The target is a DUF1273 domain-containing protein from Clostridia, and the sequence here may be one domain of it. The binder is a nanobody (VHH), and both chains are numbered sequentially as shown.

Target sequence: MEATEKRSKTCCFSGHRELPAEKVQQLAAEIEKAVRKLITKHGVCYFGVGGAIGFDTLVAKVLFRMRKSEFPQIKVILVYPFDGYTRWWTREQKREYRMLLPKYDKVVCVVDQGGKEAYLLRNRHLVEGSSYCIYYCTRKEGGTAYTVSYAKARGLHMVGLHV

Starting design: EVQLVESGGGLVQPGGSLRLSCTTSTSISRLNETGWYRQAPGKQRELVASILGSVITKYADSMKGRFTISRDNARNTVFLEMNNLTTEDTAVYYCNAKKYPSMWDDYEYWGQGTQVTVSS

Backbone model:
């Protein structure tokens, strides 16, 4: 169907690369609760994920668990910033990334050059492809704050997570 | 507006090898996915192999282990190394590229194809 119809059924995510370890379990539960509401009450079936460590990886894991156990119809789309963006990650982070990678329904790279601008452009593409945004933002500045601001200005239905 | 030019096809004996090349008219790093499809006489076009960016590869099950896809960004070229060829591999091989300017806007480009014939 048309890109506009798909966008209307799409949720993106924005959150920090560093998560307080003691809050990860609660945050996963809040992600699941918000996602379930969007699926069941708003007909959302596409989920765009940025592929970074921290919040993005947690979201991907929650979505794959929910797809397997409850909502096999949902599609999870990875939008990553550039080839090789994981090159400086720890061995454990790279291993987890490789294990998750085949589970995505679609993988998209929207920028052909690395650098910090690539992450911002990736985030804007996630927002532009979506009508809903679930976010975890505890700072006034930085990439997450910028993305949340951009999503609000674009008129997305915003769902803030509180933990 | 993206042009794809294949080369390297031809006649080869069973058990032989070929390397197909596809050169892109734009920087290949701006193409999200590049790959190869084939169409044998009387059959539908099927995926052979594709590569997302320069790292993530997919192969049709029947080509696994015999064919290798790779990409050289500096030369704007995607390659298909075909080994242990059989007559079943006889087909026109088409280069394919996909560009995703956004999450939902997909553009697809095809080459004109190169013939591979495996015959004694």
């Amino acid at each position: 169907m048309e890109a506009t119809e798909k966008r209307s059924k799409t949720c993106c995510f924005s959150g920090h690369r560093e998560l307080p370890a003691e809050k990860v379990q609660q945050l996963a539960a809040e992600i699941e609760k918000a996602v379930r509401k969007l699926i069941t009450k708003h007909g959302v079936c596409y989920f765009g994920v940025g592929g970074a460590i921290g919040f993005d990886t947690l979201v991907a894991k929650v979505l794959f668990r929910m797809r397997k156990s409850e909502f096999p119809q949902i599609k999870v789309i990875l939008v990553y910033p550039f080839d090789g963006y994981t090159r400086w990650w720890t061995r454990e982070q790279k291993r987890e990334y490789r294990m998750l990678l085949p589970k995505y329904d679609k993988v998209v790279c929207v920028v052909d050059q690395g650098g910090k601008e690539a992450y911002l452009l990736r985030n804007r593409h996630l927002v532009e492809g979506s009508s809903y945004c679930i976010y975890y933002c505890t700072r006034k500045e930085g990439g997450t704050a910028y993305t949340v601001s951009y999503a609000k200005a674009r008129g997305l239905h915003m769902v803030g997570l509180h933990v | 507006e993206v042009q794809l030019v294949e080369s390297g096809g031809g006649l080869v004996q069973p058990g032989g090898s070929l390397r197909l090349s596809c050169t892109t008219s734009t920087s290949i790093s701006r193409l999200n996915e590049t790959g190869w499809y084939r169409q044998a006489p009387g059959k539908q076009r099927e995926l052979v192999a594709s590569i997302l960016g320069s790292v993530i590869t997919k192969y049709a099950d029947s080509m696994k282990g015999r064919f290798t896809i790779s990409r050289d960004n500096a030369r704007n070229t995607v390659f298909l190394e075909m080994n242990n060829l059989t007559t079943e591999d006889t087909a026109v091989y088409y280069c394919n590229a996909k560009k995703y300017p956004s999450m939902w806007d997909d553009y697809e480009y095809w080459g004109q194809g190169t013939q591979v014939t495996v015959s004694s």

The site combines strand residues of the target, including Tyr46, Ile77 and Lys106 through Cys109, with nearby helices and loops. At the start, the binder's CDR1 meets target Cys109 and Asp112, while CDR2 meets Asp83, Leu101 and Val107. CDR3 reaches Lys106, Val108, Ile77 and the amino-terminal helix. Every structure and binding effect described here comes from computation, and none has been measured.

## Trp104→Tyr

Trp104→Tyr in CDR3 weakens the modelled interaction. The tryptophan lies against target Ala3, Lys6, Arg7, Thr10, Tyr46, Ile77 and Gly129, and hydrogen-bonds to the Gly129 backbone. With tyrosine, the complex cannot be placed reliably. A single ring probably covers this surface less well than an indole and puts its hydrogen-bond donor elsewhere. The starting sequence remains the working design.

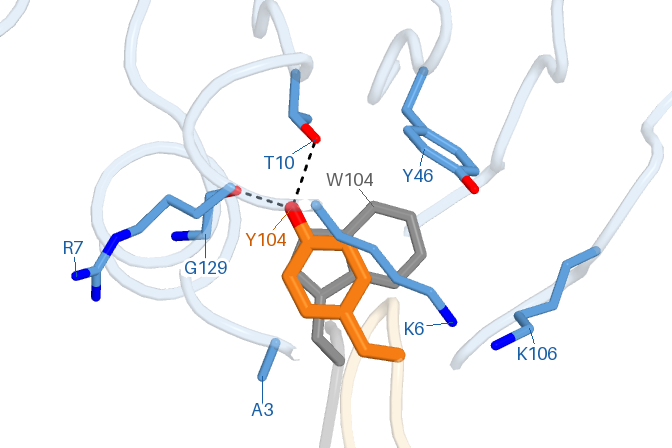
Trp104→Tyr, with the old side chain in gray, the new one in orange and target residues, including Lys6, Tyr46 and Gly129, in blue. Here and below, any dashes link polar atoms that lie close in one sampled model; the text follows the consensus of the predictions, so the two can differ.

## Ser102→Arg

Ser102→Arg in CDR3 scores above the working design. Serine makes no consistent contact, whereas arginine forms a salt bridge with target Glu128. The neighboring binder residue, Met103, also gains contact with target Leu126. The long, positive side chain appears to reach an acid that serine cannot, and may help seat the loop. Arg102 is carried forward.

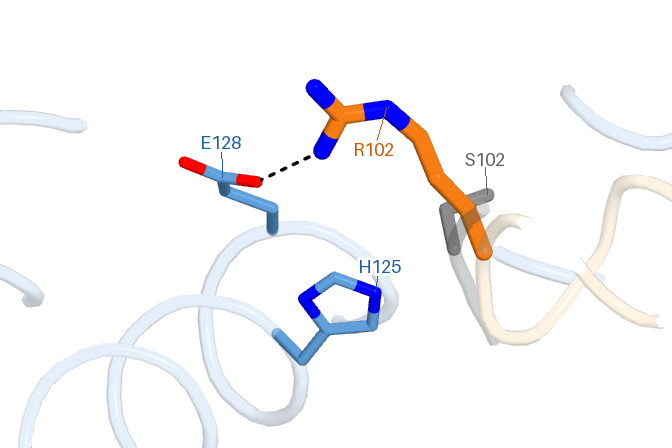
Ser102→Arg with target His125 and Glu128.

## Ile56→Thr

Ile56→Thr in CDR2 leaves the predicted binding about the same. Isoleucine rests against target Leu101, and threonine rests against Pro102 instead. Both side chains are beta-branched, and one modest contact seems to stand in for the other. The working design keeps Ile56.

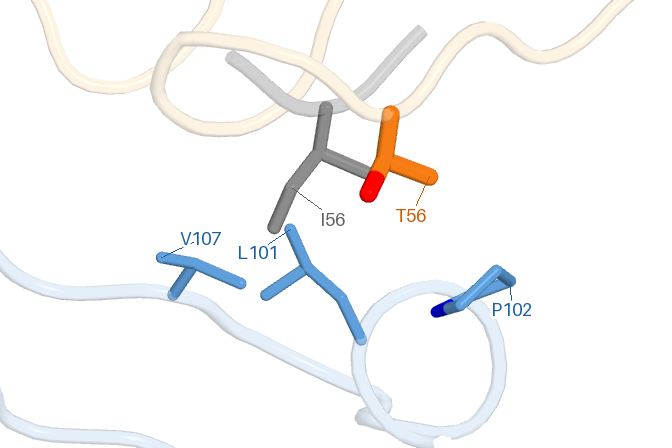
Ile56→Thr with target Leu101, Pro102 and Val107.

## Tyr100→Asp + Trp104→Tyr

The CDR3 pair Tyr100→Asp + Trp104→Tyr is strongly disfavored by the calculation. Tyr100 lies across target Lys106 and Val108, while Trp104 holds its broad patch, here with hydrogen bonds to both Thr10 and the Gly129 backbone. The variant has no dependable binding geometry. Tyr104 was already unfavorable alone, and a small acid at 100 plausibly adds to the loss by removing nonpolar surface, but its share is not isolated. Neither substitution is kept.

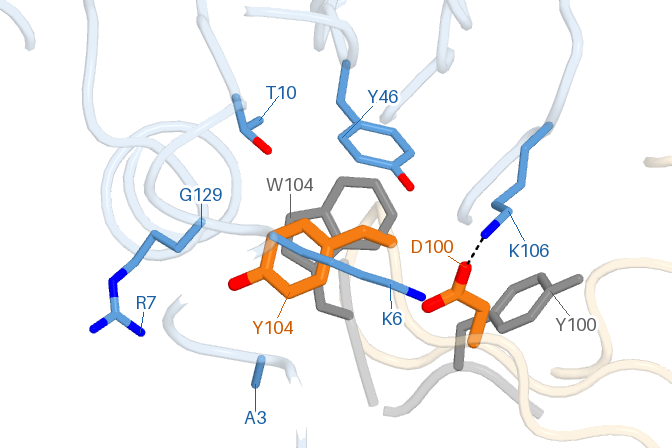
Tyr100→Asp + Trp104→Tyr with target residues including Lys6, Tyr46, Lys106 and Gly129.

## Leu52→Val + Tyr100→Trp

With Leu52→Val + Tyr100→Trp, the modelled interaction gets much weaker. Leu52 in CDR2 only grazes target Val107, and Tyr100 covers the flanking Lys106 and Val108. The variant's placement is too uncertain to assign new contacts. Shortening one side chain and enlarging the other may spoil the fit along this strand, though either could be responsible. Both are dropped.

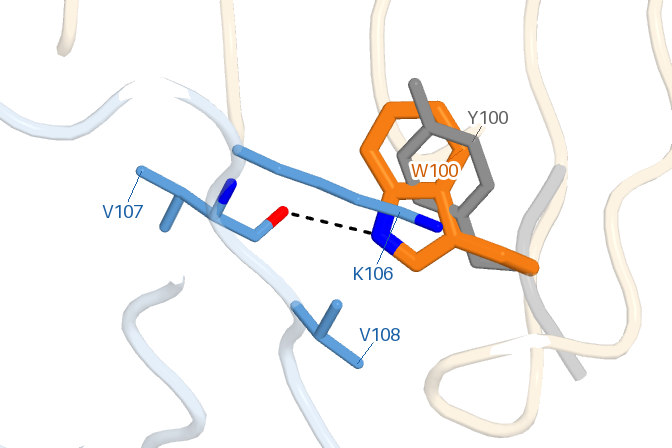
The Tyr100→Trp substitution with target Lys106, Val107 and Val108.

## Ser54→Asp

Ser54→Asp in CDR2 scores below the working design. Serine, which hydrogen-bonded to target Asp83 in the starting complex, now sits in light contact with Tyr80 and Asp83. Aspartate brings its negative charge close to that of Asp83, so repulsion is the likely cause. Ser54 stays.

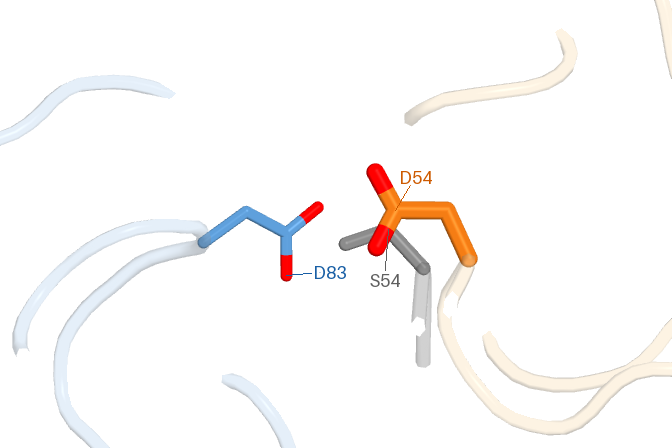
Ser54→Asp with target Asp83.

## Asn32→Glu

Asn32→Glu in CDR1 sharply weakens the predicted binding. Asparagine sits lightly against target Val107, Val108 and Cys109, and it hydrogen-bonded to the Cys109 backbone at the start. The glutamate variant does not settle into a reliable arrangement. Its extra methylene may make it too long for a position so near the target's main chain. It is not adopted.

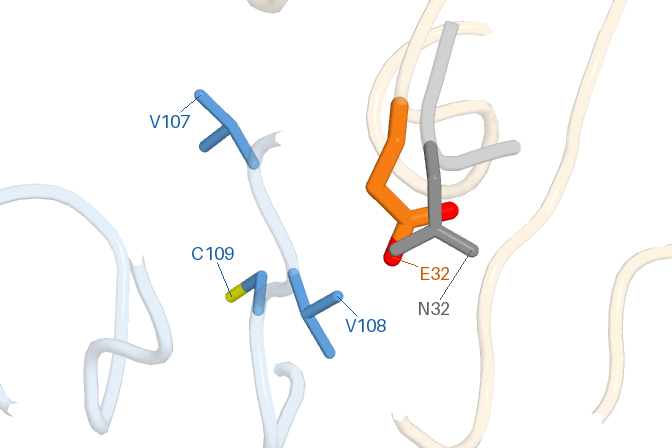
Asn32→Glu with target Val107, Val108 and Cys109.

## Leu52→Gln

The calculation is roughly indifferent to Leu52→Gln. Leucine's faint contact with target Val107 gives way to a hydrogen bond with that residue's backbone. The new bond may only repay the cost of taking an amide out of water. This CDR2 position thus seems to accept a polar side chain of similar size, and Leu52 is retained.

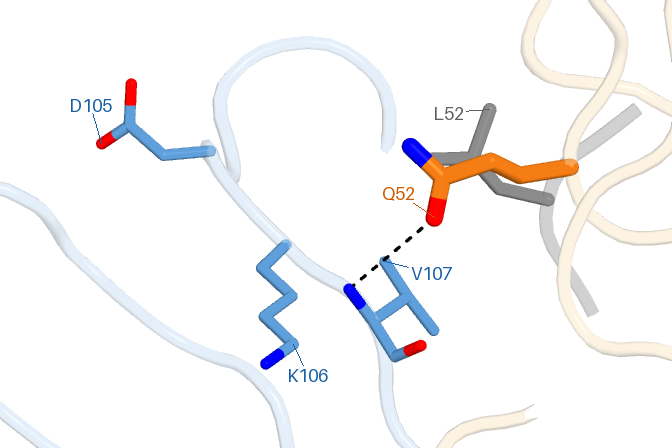
Leu52→Gln with target Asp105, Lys106 and Val107.

## Arg30→Lys

Arg30→Lys in CDR1 scores about level with the working design. Arginine formed a salt bridge with target Asp112 in the starting complex but only brushes it here, and lysine makes no lasting contact. The positive charge is preserved, and the direct contact appears to contribute little. Arg30 stays.

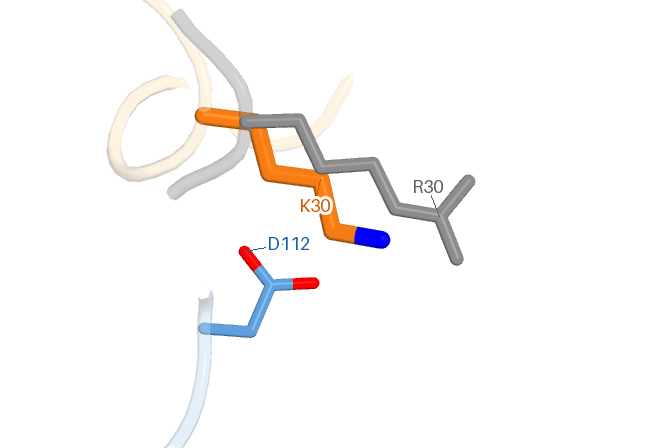
Arg30→Lys with target Asp112.

## Tyr100→Pro

Tyr100→Pro makes the modelled interaction far weaker. The tyrosine ring that covers target Lys106 and Val108 is gone, and the binder's position becomes uncertain. Proline offers less surface and also restricts the CDR3 backbone, and either effect could matter. This variant shows that changing position 100 alone can be costly. The working design is unchanged.

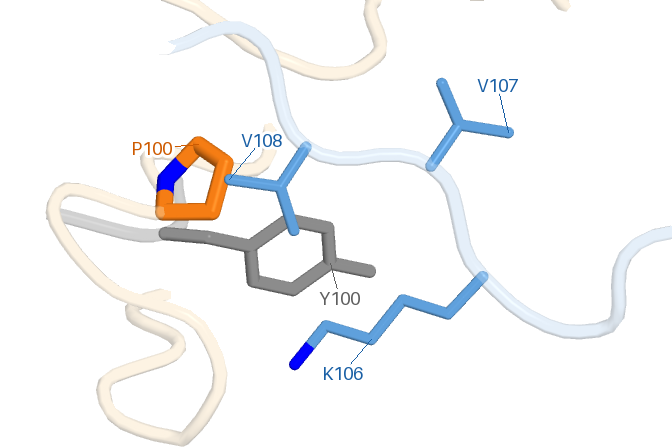
Tyr100→Pro with target Lys106, Val107 and Val108.

## Arg102→Asn

Arg102→Asn is disfavored by the calculation. Arginine pairs with target Glu128, while the asparagine variant yields no trustworthy placement. Like the original serine, asparagine is short and neutral, which supports the inference that reach and positive charge are useful here. Arg102 is retained.

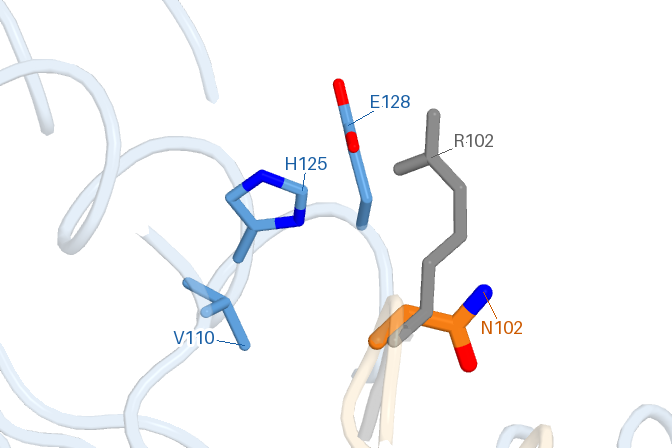
Arg102→Asn with target Val110, His125 and Glu128.

## Asn32→Asp + Val55→Met

With Asn32→Asp + Val55→Met, the modelled interaction gets stronger. In CDR1, asparagine's loose contact with target Val107 through Cys109 becomes a hydrogen bond from the Cys109 backbone to aspartate. In CDR2, methionine settles against target Leu101, which valine only skimmed.

Aspartate keeps asparagine's length and is a good hydrogen-bond acceptor, so the earlier trouble with glutamate probably reflects size more than charge. This variant alone cannot divide the credit between the two substitutions. Both enter the working design.

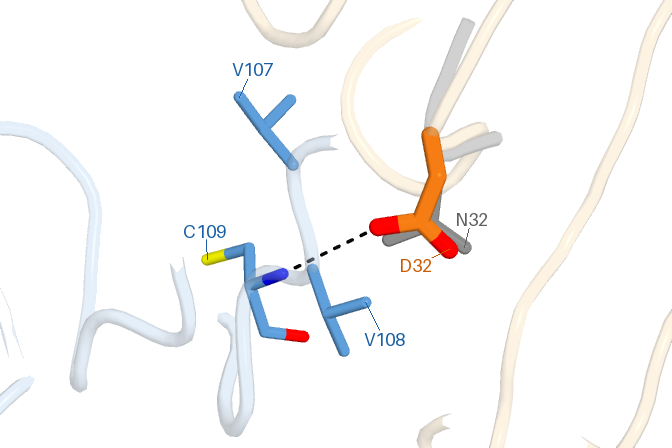
The Asn32→Asp substitution with target Val107, Val108 and Cys109.

## Asp106→Glu

Asp106→Glu in CDR3 scores above the working design. The binder's Asp106 forms a salt bridge with the target's Lys106, yet the longer glutamate has no persistent target contact. The contacts do not explain the gain, although it suggests that this salt bridge is dispensable. Glu106 is carried forward.

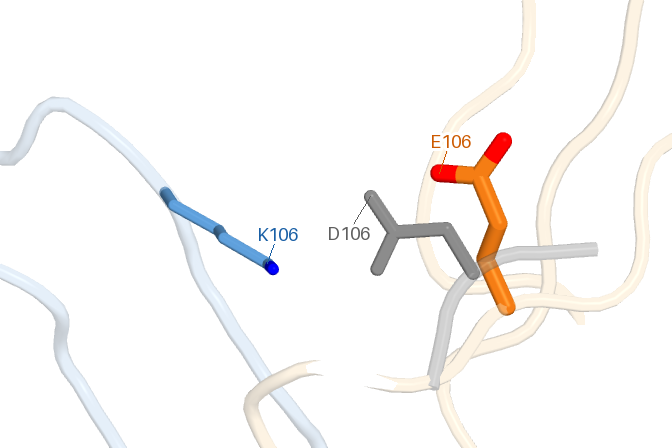
Binder Asp106→Glu with target Lys106.

## Trp104→Leu

Predicted binding falls steeply with Trp104→Leu. Of tryptophan's broad patch, leucine retains only target Lys6 and Tyr46, and it cannot make the hydrogen bonds to Thr10 and Gly129. Elsewhere, binder Met103 gains target Val79 but loses Leu126, and binder Lys58 loses its hydrogen bond to the target's Pro102 backbone.

Taken with the tyrosine result, this suggests that the site needs the size and hydrogen bonding of an indole, and that a poor fit here disturbs other contacts. Trp104 stays.

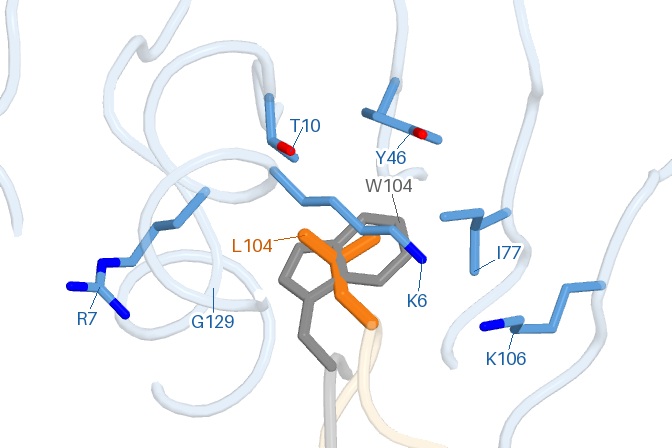
Trp104→Leu with target residues including Lys6, Thr10, Tyr46, Ile77 and Gly129.

## Leu52→Phe

Leu52→Phe scores far below the working design. Leucine now lies against target Lys106, and with phenylalanine the complex is no longer predicted with any certainty. Since glutamine was tolerated in an earlier background, the likely problem is a bulky, rigid ring crowding the target strand. Leu52 is kept.

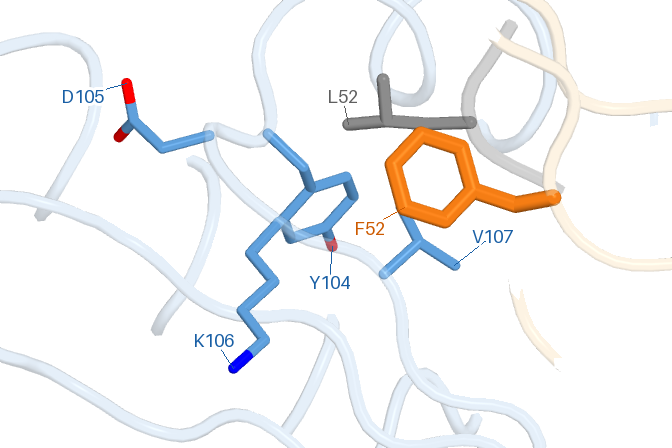
Leu52→Phe with target Tyr104, Asp105, Lys106 and Val107.

## Met55→Val

Reverting with Met55→Val leaves the modelled interaction essentially unchanged. Methionine rests on target Leu101 and valine makes only marginal contact, so the closer packing seems to add little. This points to Asp32 as the main source of the earlier paired gain, although the background now also includes Glu106. The working design keeps Met55.

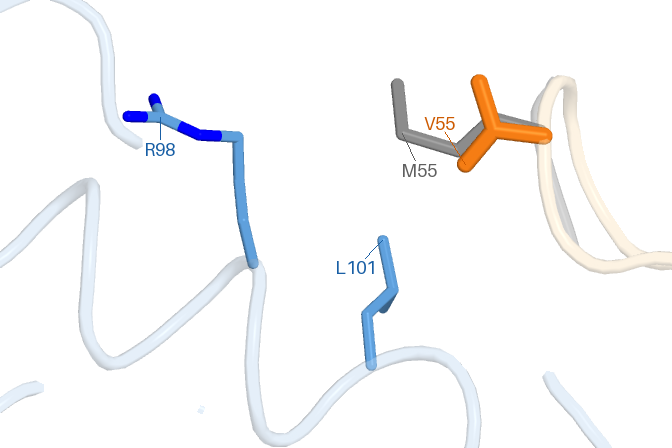
Met55→Val with target Arg98 and Leu101.

## The resulting design

The best design overall carries Asn32→Asp + Val55→Met + Ser102→Arg + Asp106→Glu. It scores far above the starting nanobody, and its interface is predicted with confidence.

Final sequence: EVQLVESGGGLVQPGGSLRLSCTTSTSISRLDETGWYRQAPGKQRELVASILGSMITKYADSMKGRFTISRDNARNTVFLEMNNLTTEDTAVYYCNAKKYPRMWDEYEYWGQGTQVTVSS

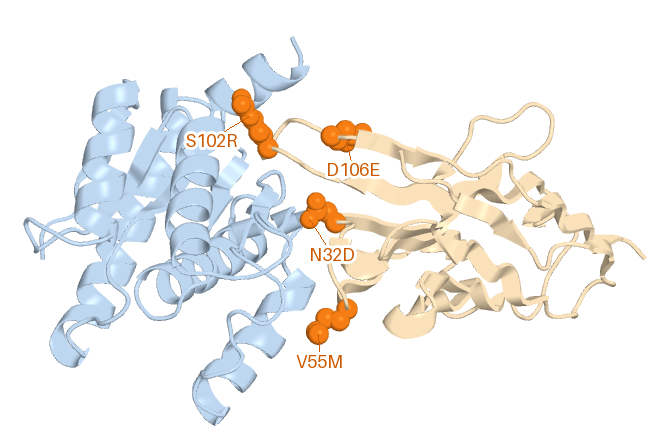
The whole final complex, with the target in pale blue, the binder in pale orange and the side chains that differ from the start as orange spheres.

## What the target wants

The predictions favor an interface anchored by CDR3. Binder position 104 needs tryptophan, which spans the target's amino-terminal helix, Tyr46 and Ile77 and hydrogen-bonds to Thr10 and the Gly129 backbone. Tyrosine is preferred at 100, over target Lys106 and Val108. Met103 contacts target Ile77, Leu126 and Gly129 and bonds through its backbone to Lys106, though it was never varied.

Arginine is favored over short neutral residues at 102, plausibly through target Glu128, although that salt bridge is not among the final model's contacts. Glutamate is favored over aspartate at binder position 106, for reasons that remain unclear.

Outside CDR3, the calculation prefers a short hydrogen-bond acceptor at 32, with aspartate meeting the target's Cys109 backbone, and a medium-sized, flexible residue such as leucine or glutamine at 52. Binder Lys58, also untested, bonds to the backbone of target Pro102 and Tyr104. Positions 30, 55 and 56 tolerate the modest changes tried.

The predictions argue against smaller side chains at 104, proline at 100, glutamate at 32, phenylalanine at 52 and an acid at 54 beside target Asp83. Aspartate and tryptophan at 100 are also suspect, but each was tried only alongside another substitution.